Designing a nanobody against an Aha1-like domain

The target is a protein containing an activator of Hsp90 ATPase homologue 1/2-like C-terminal domain. The site spans helices, loops and strands, with aromatic side chains lying beside polar and acidic ones. The binder is a 115-residue nanobody. Every structure here, and every gain, loss or tie in binding, is computed rather than measured.

Target sequence: MKDVIIKERILNHPIDKVWNAITNAKEISTWFIEADFKAEKGYQYTFNASGGECSPIKGEVKRANPYTLVYSWIVTENPLETTVKWVLEEVEEGTKLYLEHSGISGYKGETAVEMFNSFNGGWDNCISGLTDYLKQMIHAG

Starting nanobody: QVQLQESGGGLVQAGGSLRLSCAVSGIIFGIQAGYWYRQAPGKQRELVAIIDILFLFKYADSAKGRFTISRDNTKNTVYLQMDNLKPEDTAVYYCNARIALVNYWGQGTQVTVSS

Structure prediction before any mutation:
């Protein structure tokens, strides 16, 4: 039974650039999902994929101090409180990114398998999108 | 320029299958969401399926159990596998991709299901 997804990656970008990309609502909206988001403990956020055609993701920011971001994560159509944690660490090559999504085994039956498979592949895709975004910001700038 | 090219449409007998592909080119940011819409003659365009950046998906009721949306990000391609096709599925199918908050449309591919 799998409850936790963990992804790690070295990003060749300064830690504050990576931090802004995962905490600033305009940046999140560009590379990830249209976001109503503030990196403030207690903020009730919404990620609204596809302009509302898909079920929104909602949650509460539990921790947001450089360079740890934790928020609850609820897919509103299949509600279950799960937790997403991002930890950034400055390293010689740039930034070490740690992503953890936990509590996924709380979904039941076929839904649990479906959600785990989606998130497992989806977080890899998400981190690739973040990487592409950071590269383009350098080239544009 | 961002360009979407659908392929895989055509004529098929009822009960048959088709796989639509939507190749996205000219992008510098990733695909946030991929969509398939369809429009039959004289009808309004309707959403068929969505897949987002986290691979969560949703289907219109008419497509559930018969159609499968997927994506391959190494090819920047969104797919619609259509099984157990019915004459009611006859329409022009349009791909849409959301990139950096902008939605882009393909030209459409005709699917015709004969009874």
């Amino acid at each position: 039974m799998k409850d936790v997804i963990i992804k790690e990656r070295i990003l060749n970008h300064p830690i504050d650039k990576v931090w802004n990309a995962i905490t600033n609502a305009k940046e999140i909206s560009t590379w990830f999902i249209e976001a109503d988001f503030k990196a403030e403990k207690g903020y009730q956020y919404t990620f609204n994929a596809s302009g509302g055609e898909c079920s929104p993701i909602k949650g509460e920011v539990k921790r947001a101090n450089p360079y740890t971001l934790v928020y609850s994560w609820i897919v509103t159509e299949n509600p279950l409180e799960t937790t997403v944690k991002w930890v950034l660490e400055e390293v010689e090559e740039g930034t070490k990114l740690y992503l953890e999504h936990s509590g996924i085994s709380g979904y039941k039956g076929e839904t649990a398998v479906e959600m785990f498979n989606s998130f497992n592949g989806g977080w890899d895709n998400c981190i690739s999108g973040l990487t592409d975004y950071l590269k383009q910001m350098i080239h544009a700038g | 320029q961002v360009q979407l090219q659908e392929s895989g449409g055509g004529l098929v007998q009822a009960g048959g299958s088709l796989r639509l592909s939507c190749a996205v080119s000219g992008i510098i940011f990733g695909i946030q969401a991929g969509y398939w819409y369809r429009q039959a003659p004289g009808k309004q365009r309707e959403l068929v399926a969505i897949i987002d950046i986290l691979f969560l998906f949703k289907y219109a009721d008419s497509a559930k159990g018969r159609f499968t949306i997927s994506r391959d990000n190494t090819k920047n391609t969104v797919y619609l596998q259509m099984d157990n096709l019915k004459p009611e599925d006859t329409a022009v199918y349009y791909c849409n991709a959301r990139i950096a908050l902008v939605n882009y449309w393909g030209q459409g591919t005709q699917v015709t299901v004969s009874s």

Numbering runs sequentially along each chain, without an antibody numbering scheme. Each variant is made from the running best and compared with it.

Is there any binding benefit from G to R at position 30? This CDR1 glycine has no steady contact with the target. Yes, there is a predicted benefit, and the variant becomes the running best. The arginine forms a salt bridge with target D132, hydrogen bonds to N125 and lies against S128 and G129. A long, positive side chain probably helps by reaching an acidic helix surface that glycine leaves unused.

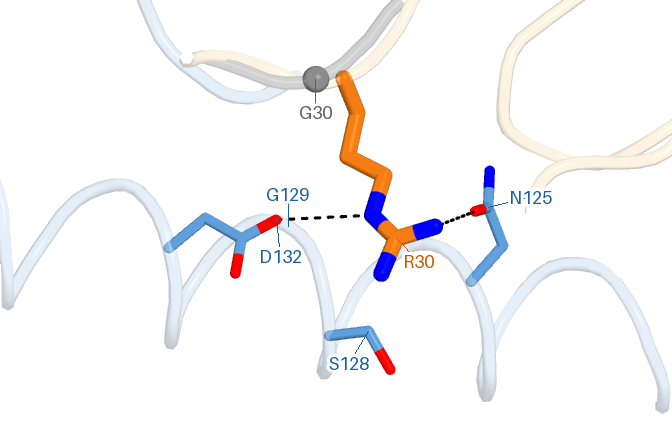
G to R at position 30 beside target N125, S128, G129 and D132, with the old side chain gray, the new one orange and target residues blue. In every panel, a dashed line is a polar contact in that particular model; a bond that most other predictions lack is treated as absent in the text.

Could I to F at position 28, D to N at 52 and L to M at 54 cost the binder some grip? In CDR1, I28 touches target Q136. In CDR2, D52 rests on target A49, and L54 sits in a pocket formed by target F32, W73, F119, G122 and W123. No, the predicted grip tightens, and all three mutations carry forward. Binder F28 and M54 keep their predecessors' partners, while N52 only grazes target I33. Flexible methionine may fit the aromatic pocket well, but the gain belongs to the set.

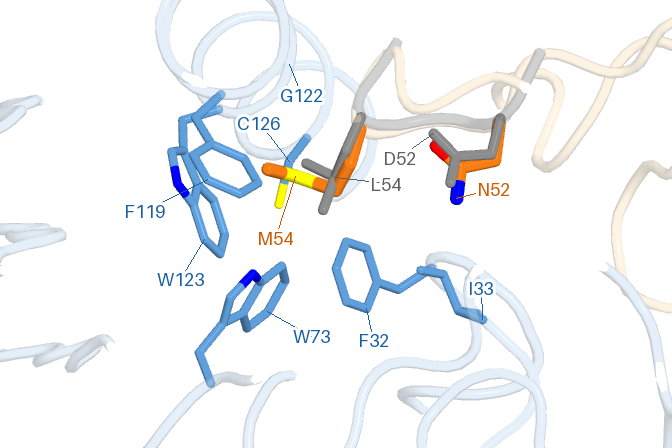
L to M at position 54 and D to N at 52, with target F32, I33, W73, F119 and W123.

What happens to binding with Q to Y at position 32? This CDR1 glutamine hydrogen bonds to the backbone of target S29, T30 and F32. Predicted binding decreases sharply. Tyrosine leans on target I33 and makes none of those bonds. The exposed backbone likely needs a slim amide partner, which a bulky ring cannot replace.

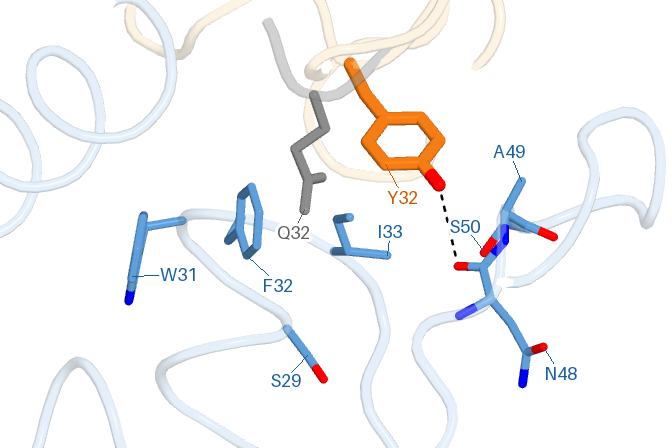
Q to Y at position 32, with target S29, W31, F32 and I33.

Does R to K at position 30 bring any benefit? The arginine contacts target N125, S128 and G129 and pairs with D132. The prediction shows neither benefit nor harm, so arginine stays. Lysine keeps the salt bridge and hydrogen bonds to target S128 in place of N125. This suggests that reach and positive charge matter more than arginine's particular shape.

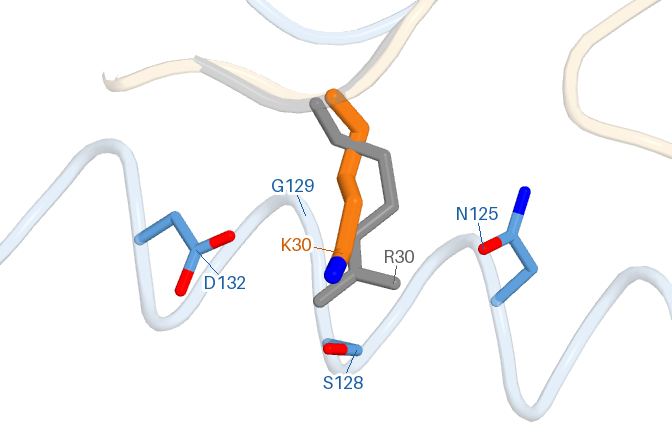
R to K at position 30, with target N125, S128, G129 and D132.

Could F to I at position 28, M to L at 54 and F to G at 55 weaken the hold? Binder F28 touches target Q136, and M54 occupies the pocket. Binder F55, in CDR2, covers target S118, G121, G122 and N125, with a backbone hydrogen bond to S118. Yes, the modelled hold loosens. Binder I28 still meets target Q136 and L54 stays in the pocket, but G55 hardly reaches target S118. Uncovering that helix face is a plausible cause, though the other mutations may contribute.

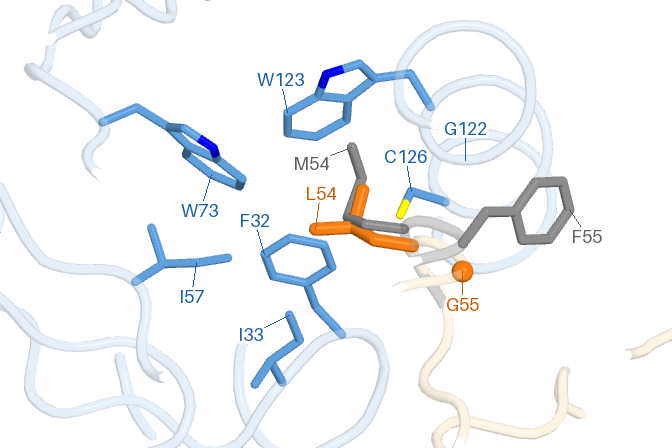
M to L at position 54 and F to G at 55, with target F32, W73, G122 and W123.

How does binding respond to I to G at position 53, M to I at 54 and L to D at 101? Binder I53, in CDR2, packs against target F32, I33 and C126, and its backbone bonds to N125. Binder M54 fills the pocket, and L101, in CDR3, rests on target S29 and T30. Computed binding falls steeply, and the nanobody shifts. Binder G53 keeps only its backbone bond, I54 touches just target F32 and I33, and D101 finds no lasting partner. Binder F55 moves toward the pocket, while CDR1 loses target Y133 and Q136. Losing so much nonpolar packing at once probably unseats the loops.

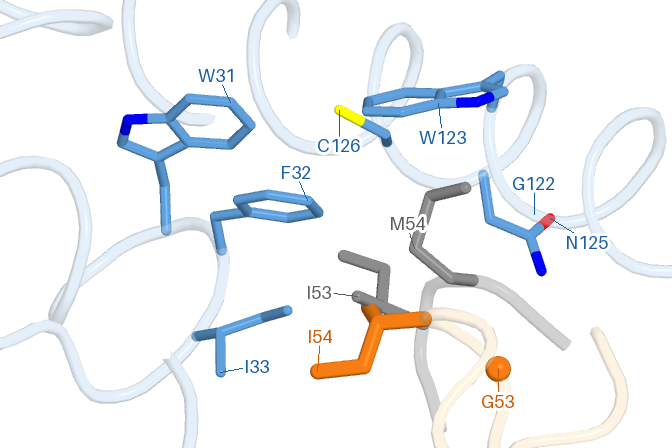
M to I at position 54 and I to G at 53, with target F32, I33, W123, N125 and C126.

Is anything gained from F to T at position 28, M to F at 54 and L to G at 101? The old residues touch target Q136, the pocket, and target S29 and T30, respectively. No, the combination is a large predicted liability. Binder T28 and F54 keep the same partners, G101 barely reaches target T30, and binder F55 loses its bond to target S118. The new ring may crowd the pocket, but this variant cannot separate the three effects.

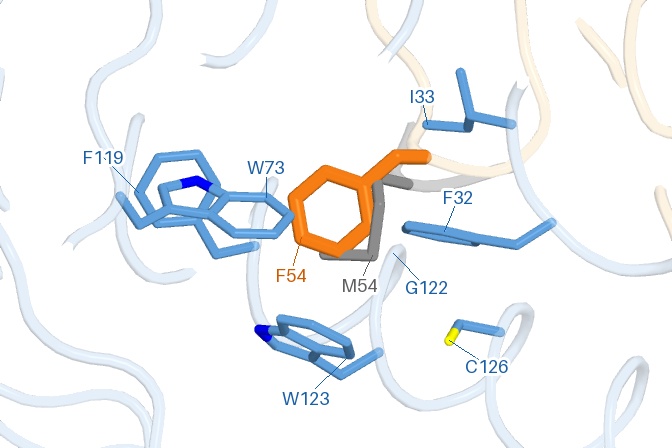
M to F at position 54, with target F32, W73, F119, G122 and W123.

Might Q to Y at position 32, I to H at 50 and M to Q at 54 cost some grip? Binder Q32 bonds to the target backbone, I50 in CDR2 lies against target E53 and C54, and M54 sits in the pocket. Yes, the predicted grip is far weaker. No reliable binding arrangement emerges, so there are no new contacts to interpret. The tyrosine is already costly alone, and a polar glutamine may suit the pocket poorly.

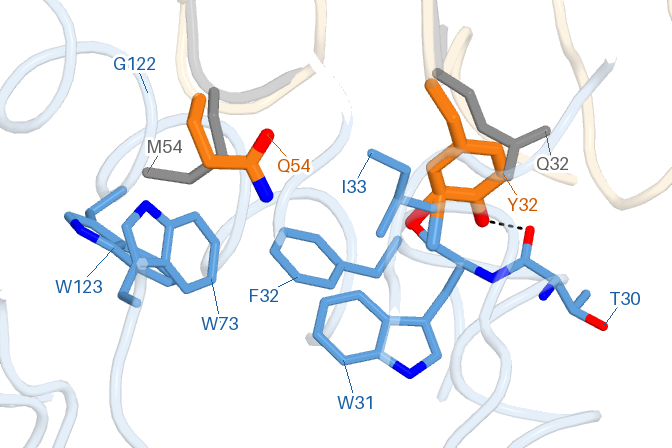
M to Q at position 54 and Q to Y at 32, with target T30, F32, W73 and W123.

What follows from F to I at position 28, R to K at 30 and F to M at 55? Binder F28 touches target Q136, R30 pairs with target D132, and F55 covers the helix from target S118 to N125. Predicted binding increases, and this becomes the running best. Binder I28 keeps target Q136, and K30 keeps the salt bridge. Binder M55 retains the backbone bond and packs on target S118, G121 and G122, but no longer N125. Methionine may settle well over this glycine-rich surface, though no variant tests it alone and the contacts do not clearly explain the gain.

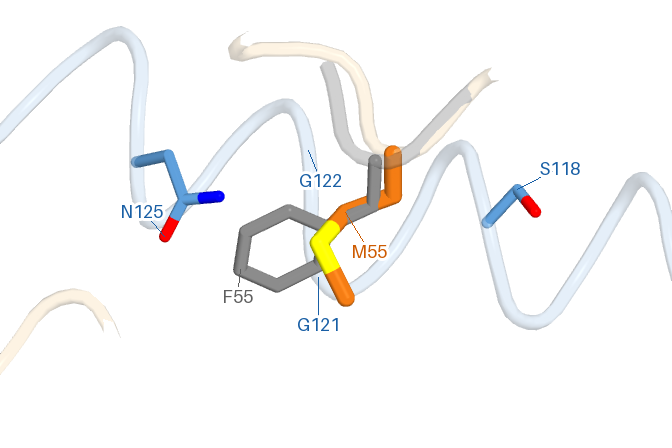
F to M at position 55, with target S118, G121, G122 and N125.

Is there a benefit from M to F at position 54 on its own? The methionine lies among target F32, W73, F119, G122 and W123. None: predicted binding is much worse. Phenylalanine touches the same residues, so the contacts alone do not explain the drop. A rigid, broad ring probably fits badly where leucine or methionine can adapt. An aromatic pocket does not necessarily favor an aromatic guest.

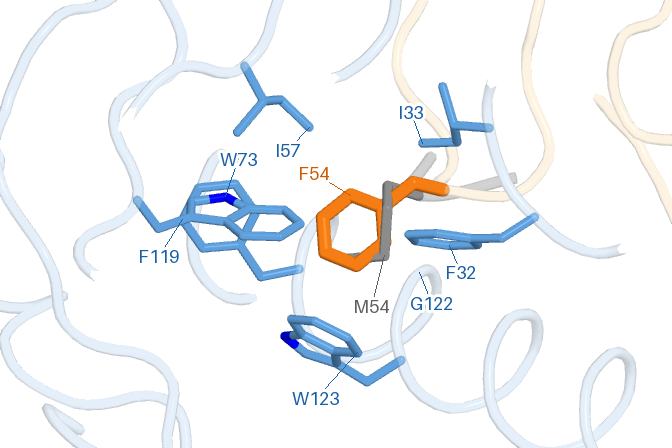
M to F at position 54, with target F32, I33, W73, F119 and W123.

Could F to T at position 29, Y to R at 35 and A to I at 100 loosen the grip? In CDR1, F29 packs against target T30, Y133 and Q136, and Y35 hydrogen bonds to target E53. In CDR3, A100 only brushes target T30. Yes, the computed grip loosens. All three replacements make only glancing contact, and binder R98 loses its salt bridge to target E53. The two aromatic side chains likely supply packing that their replacements miss, even with arginine placed near an acid.

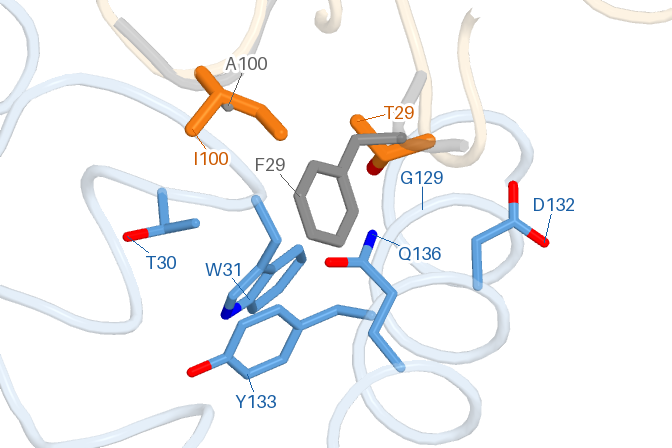
F to T at position 29 and A to I at 100, with target T30, W31, D132, Y133 and Q136.

What happens with Q to Y at position 32, N to Y at 52 and L to D at 101? Binder Q32 bonds to the backbone of target S29 and T30, N52 touches target C54, and L101 touches target S29 and E34. Predicted binding drops a long way. Binder Y32 moves onto target F32 and I33, Y52 meets target A49 and P56, and D101 scarcely touches target S29. The lost backbone bonds could be enough to explain this, and aspartate near target E34 may add repulsion.

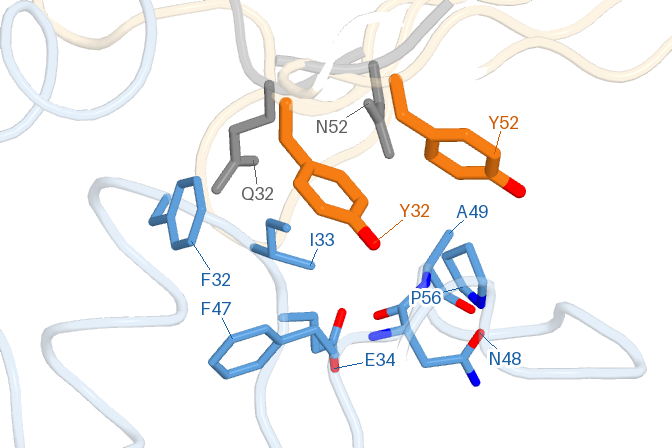
Q to Y at position 32 and N to Y at 52, with target F32, I33, A49 and P56.

Does I to N at position 53 offer any advantage? The isoleucine packs against target F32, I33 and N125, with a backbone bond to N125. No, it is a major predicted liability. Asparagine keeps that bond and adds one to the backbone of target F32, but stops packing on I33 and N125. The new hydrogen bond apparently cannot repay the loss of nonpolar bulk.

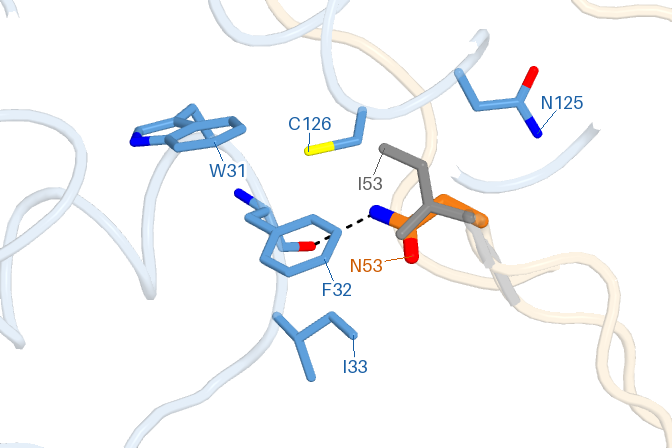
I to N at position 53, with target F32, I33, N125 and C126.

Could I to N at position 50 cost any grip? This isoleucine rests on target E53 and C54. No, the predicted grip stays about as before, and isoleucine is kept. Asparagine touches the same loop residues. Binder Y35 and R98 lose their polar bonds to target E53, while binder L47 and K58 gain contacts with target E53 and E77, respectively. This more polar patch seems able to accommodate the swap.

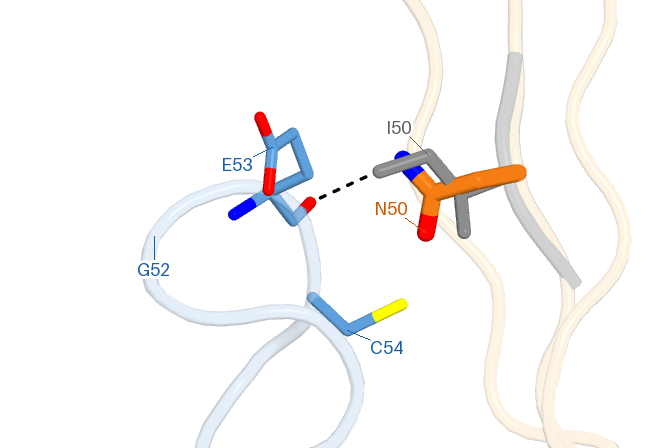
I to N at position 50, with target G52, E53 and C54.

How does binding change with I to L at position 50, L to Q at 56 and R to G at 98? Binder I50 touches target E53 and C54, L56 in CDR2 packs against target I57 and V75, and R98 in CDR3 forms salt bridges with target E34 and E53. Modelled binding decreases. Binder L50 keeps the same partners, Q56 turns to target C54 and the S55 backbone, and G98 has no stable contact. Lost charge pairing and lost nonpolar packing are both plausible causes.

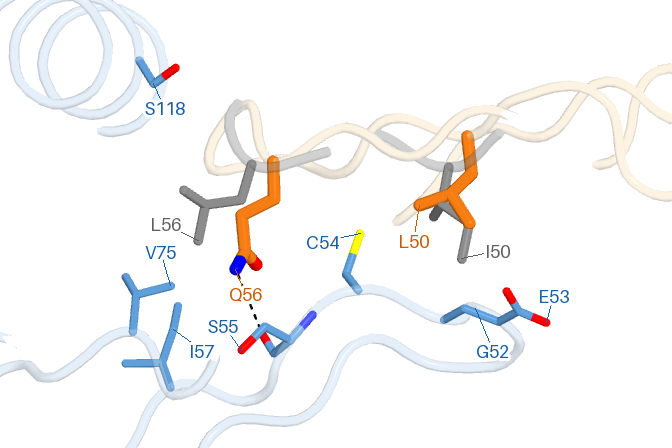
L to Q at position 56 and I to L at 50, with target E53, C54, S55, I57 and V75.

The best design overall is the variant that introduces M55. Its net mutations are G to K at position 30, D to N at 52, L to M at 54 and F to M at 55. It is predicted to bind far better than the start, with a confidently modelled interface.

Final nanobody: QVQLQESGGGLVQAGGSLRLSCAVSGIIFKIQAGYWYRQAPGKQRELVAIINIMMLFKYADSAKGRFTISRDNTKNTVYLQMDNLKPEDTAVYYCNARIALVNYWGQGTQVTVSS

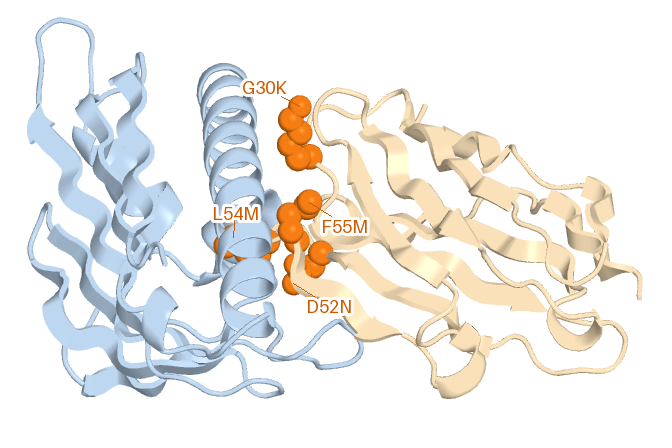
The final complex, with the target pale blue, the binder pale orange and side chains that differ from the start as orange spheres.

The predictions favor a nonpolar CDR2 core: isoleucine at position 53 against target F32 and I33, methionine or leucine at 54 in the aromatic pocket, and a substantial side chain such as methionine at 55 over the helix. Around it, they favor glutamine at 32 for the target backbone and lysine or arginine at 30 for target D132. Evidence from combined mutations, which is less certain, supports keeping binder F29, Y35, L56, R98 and L101. Position 50 tolerates asparagine, and 28 accommodates isoleucine or phenylalanine. The clearest things to avoid are tyrosine at 32, asparagine at 53 and phenylalanine at 54, each of which alone sharply lowers predicted binding.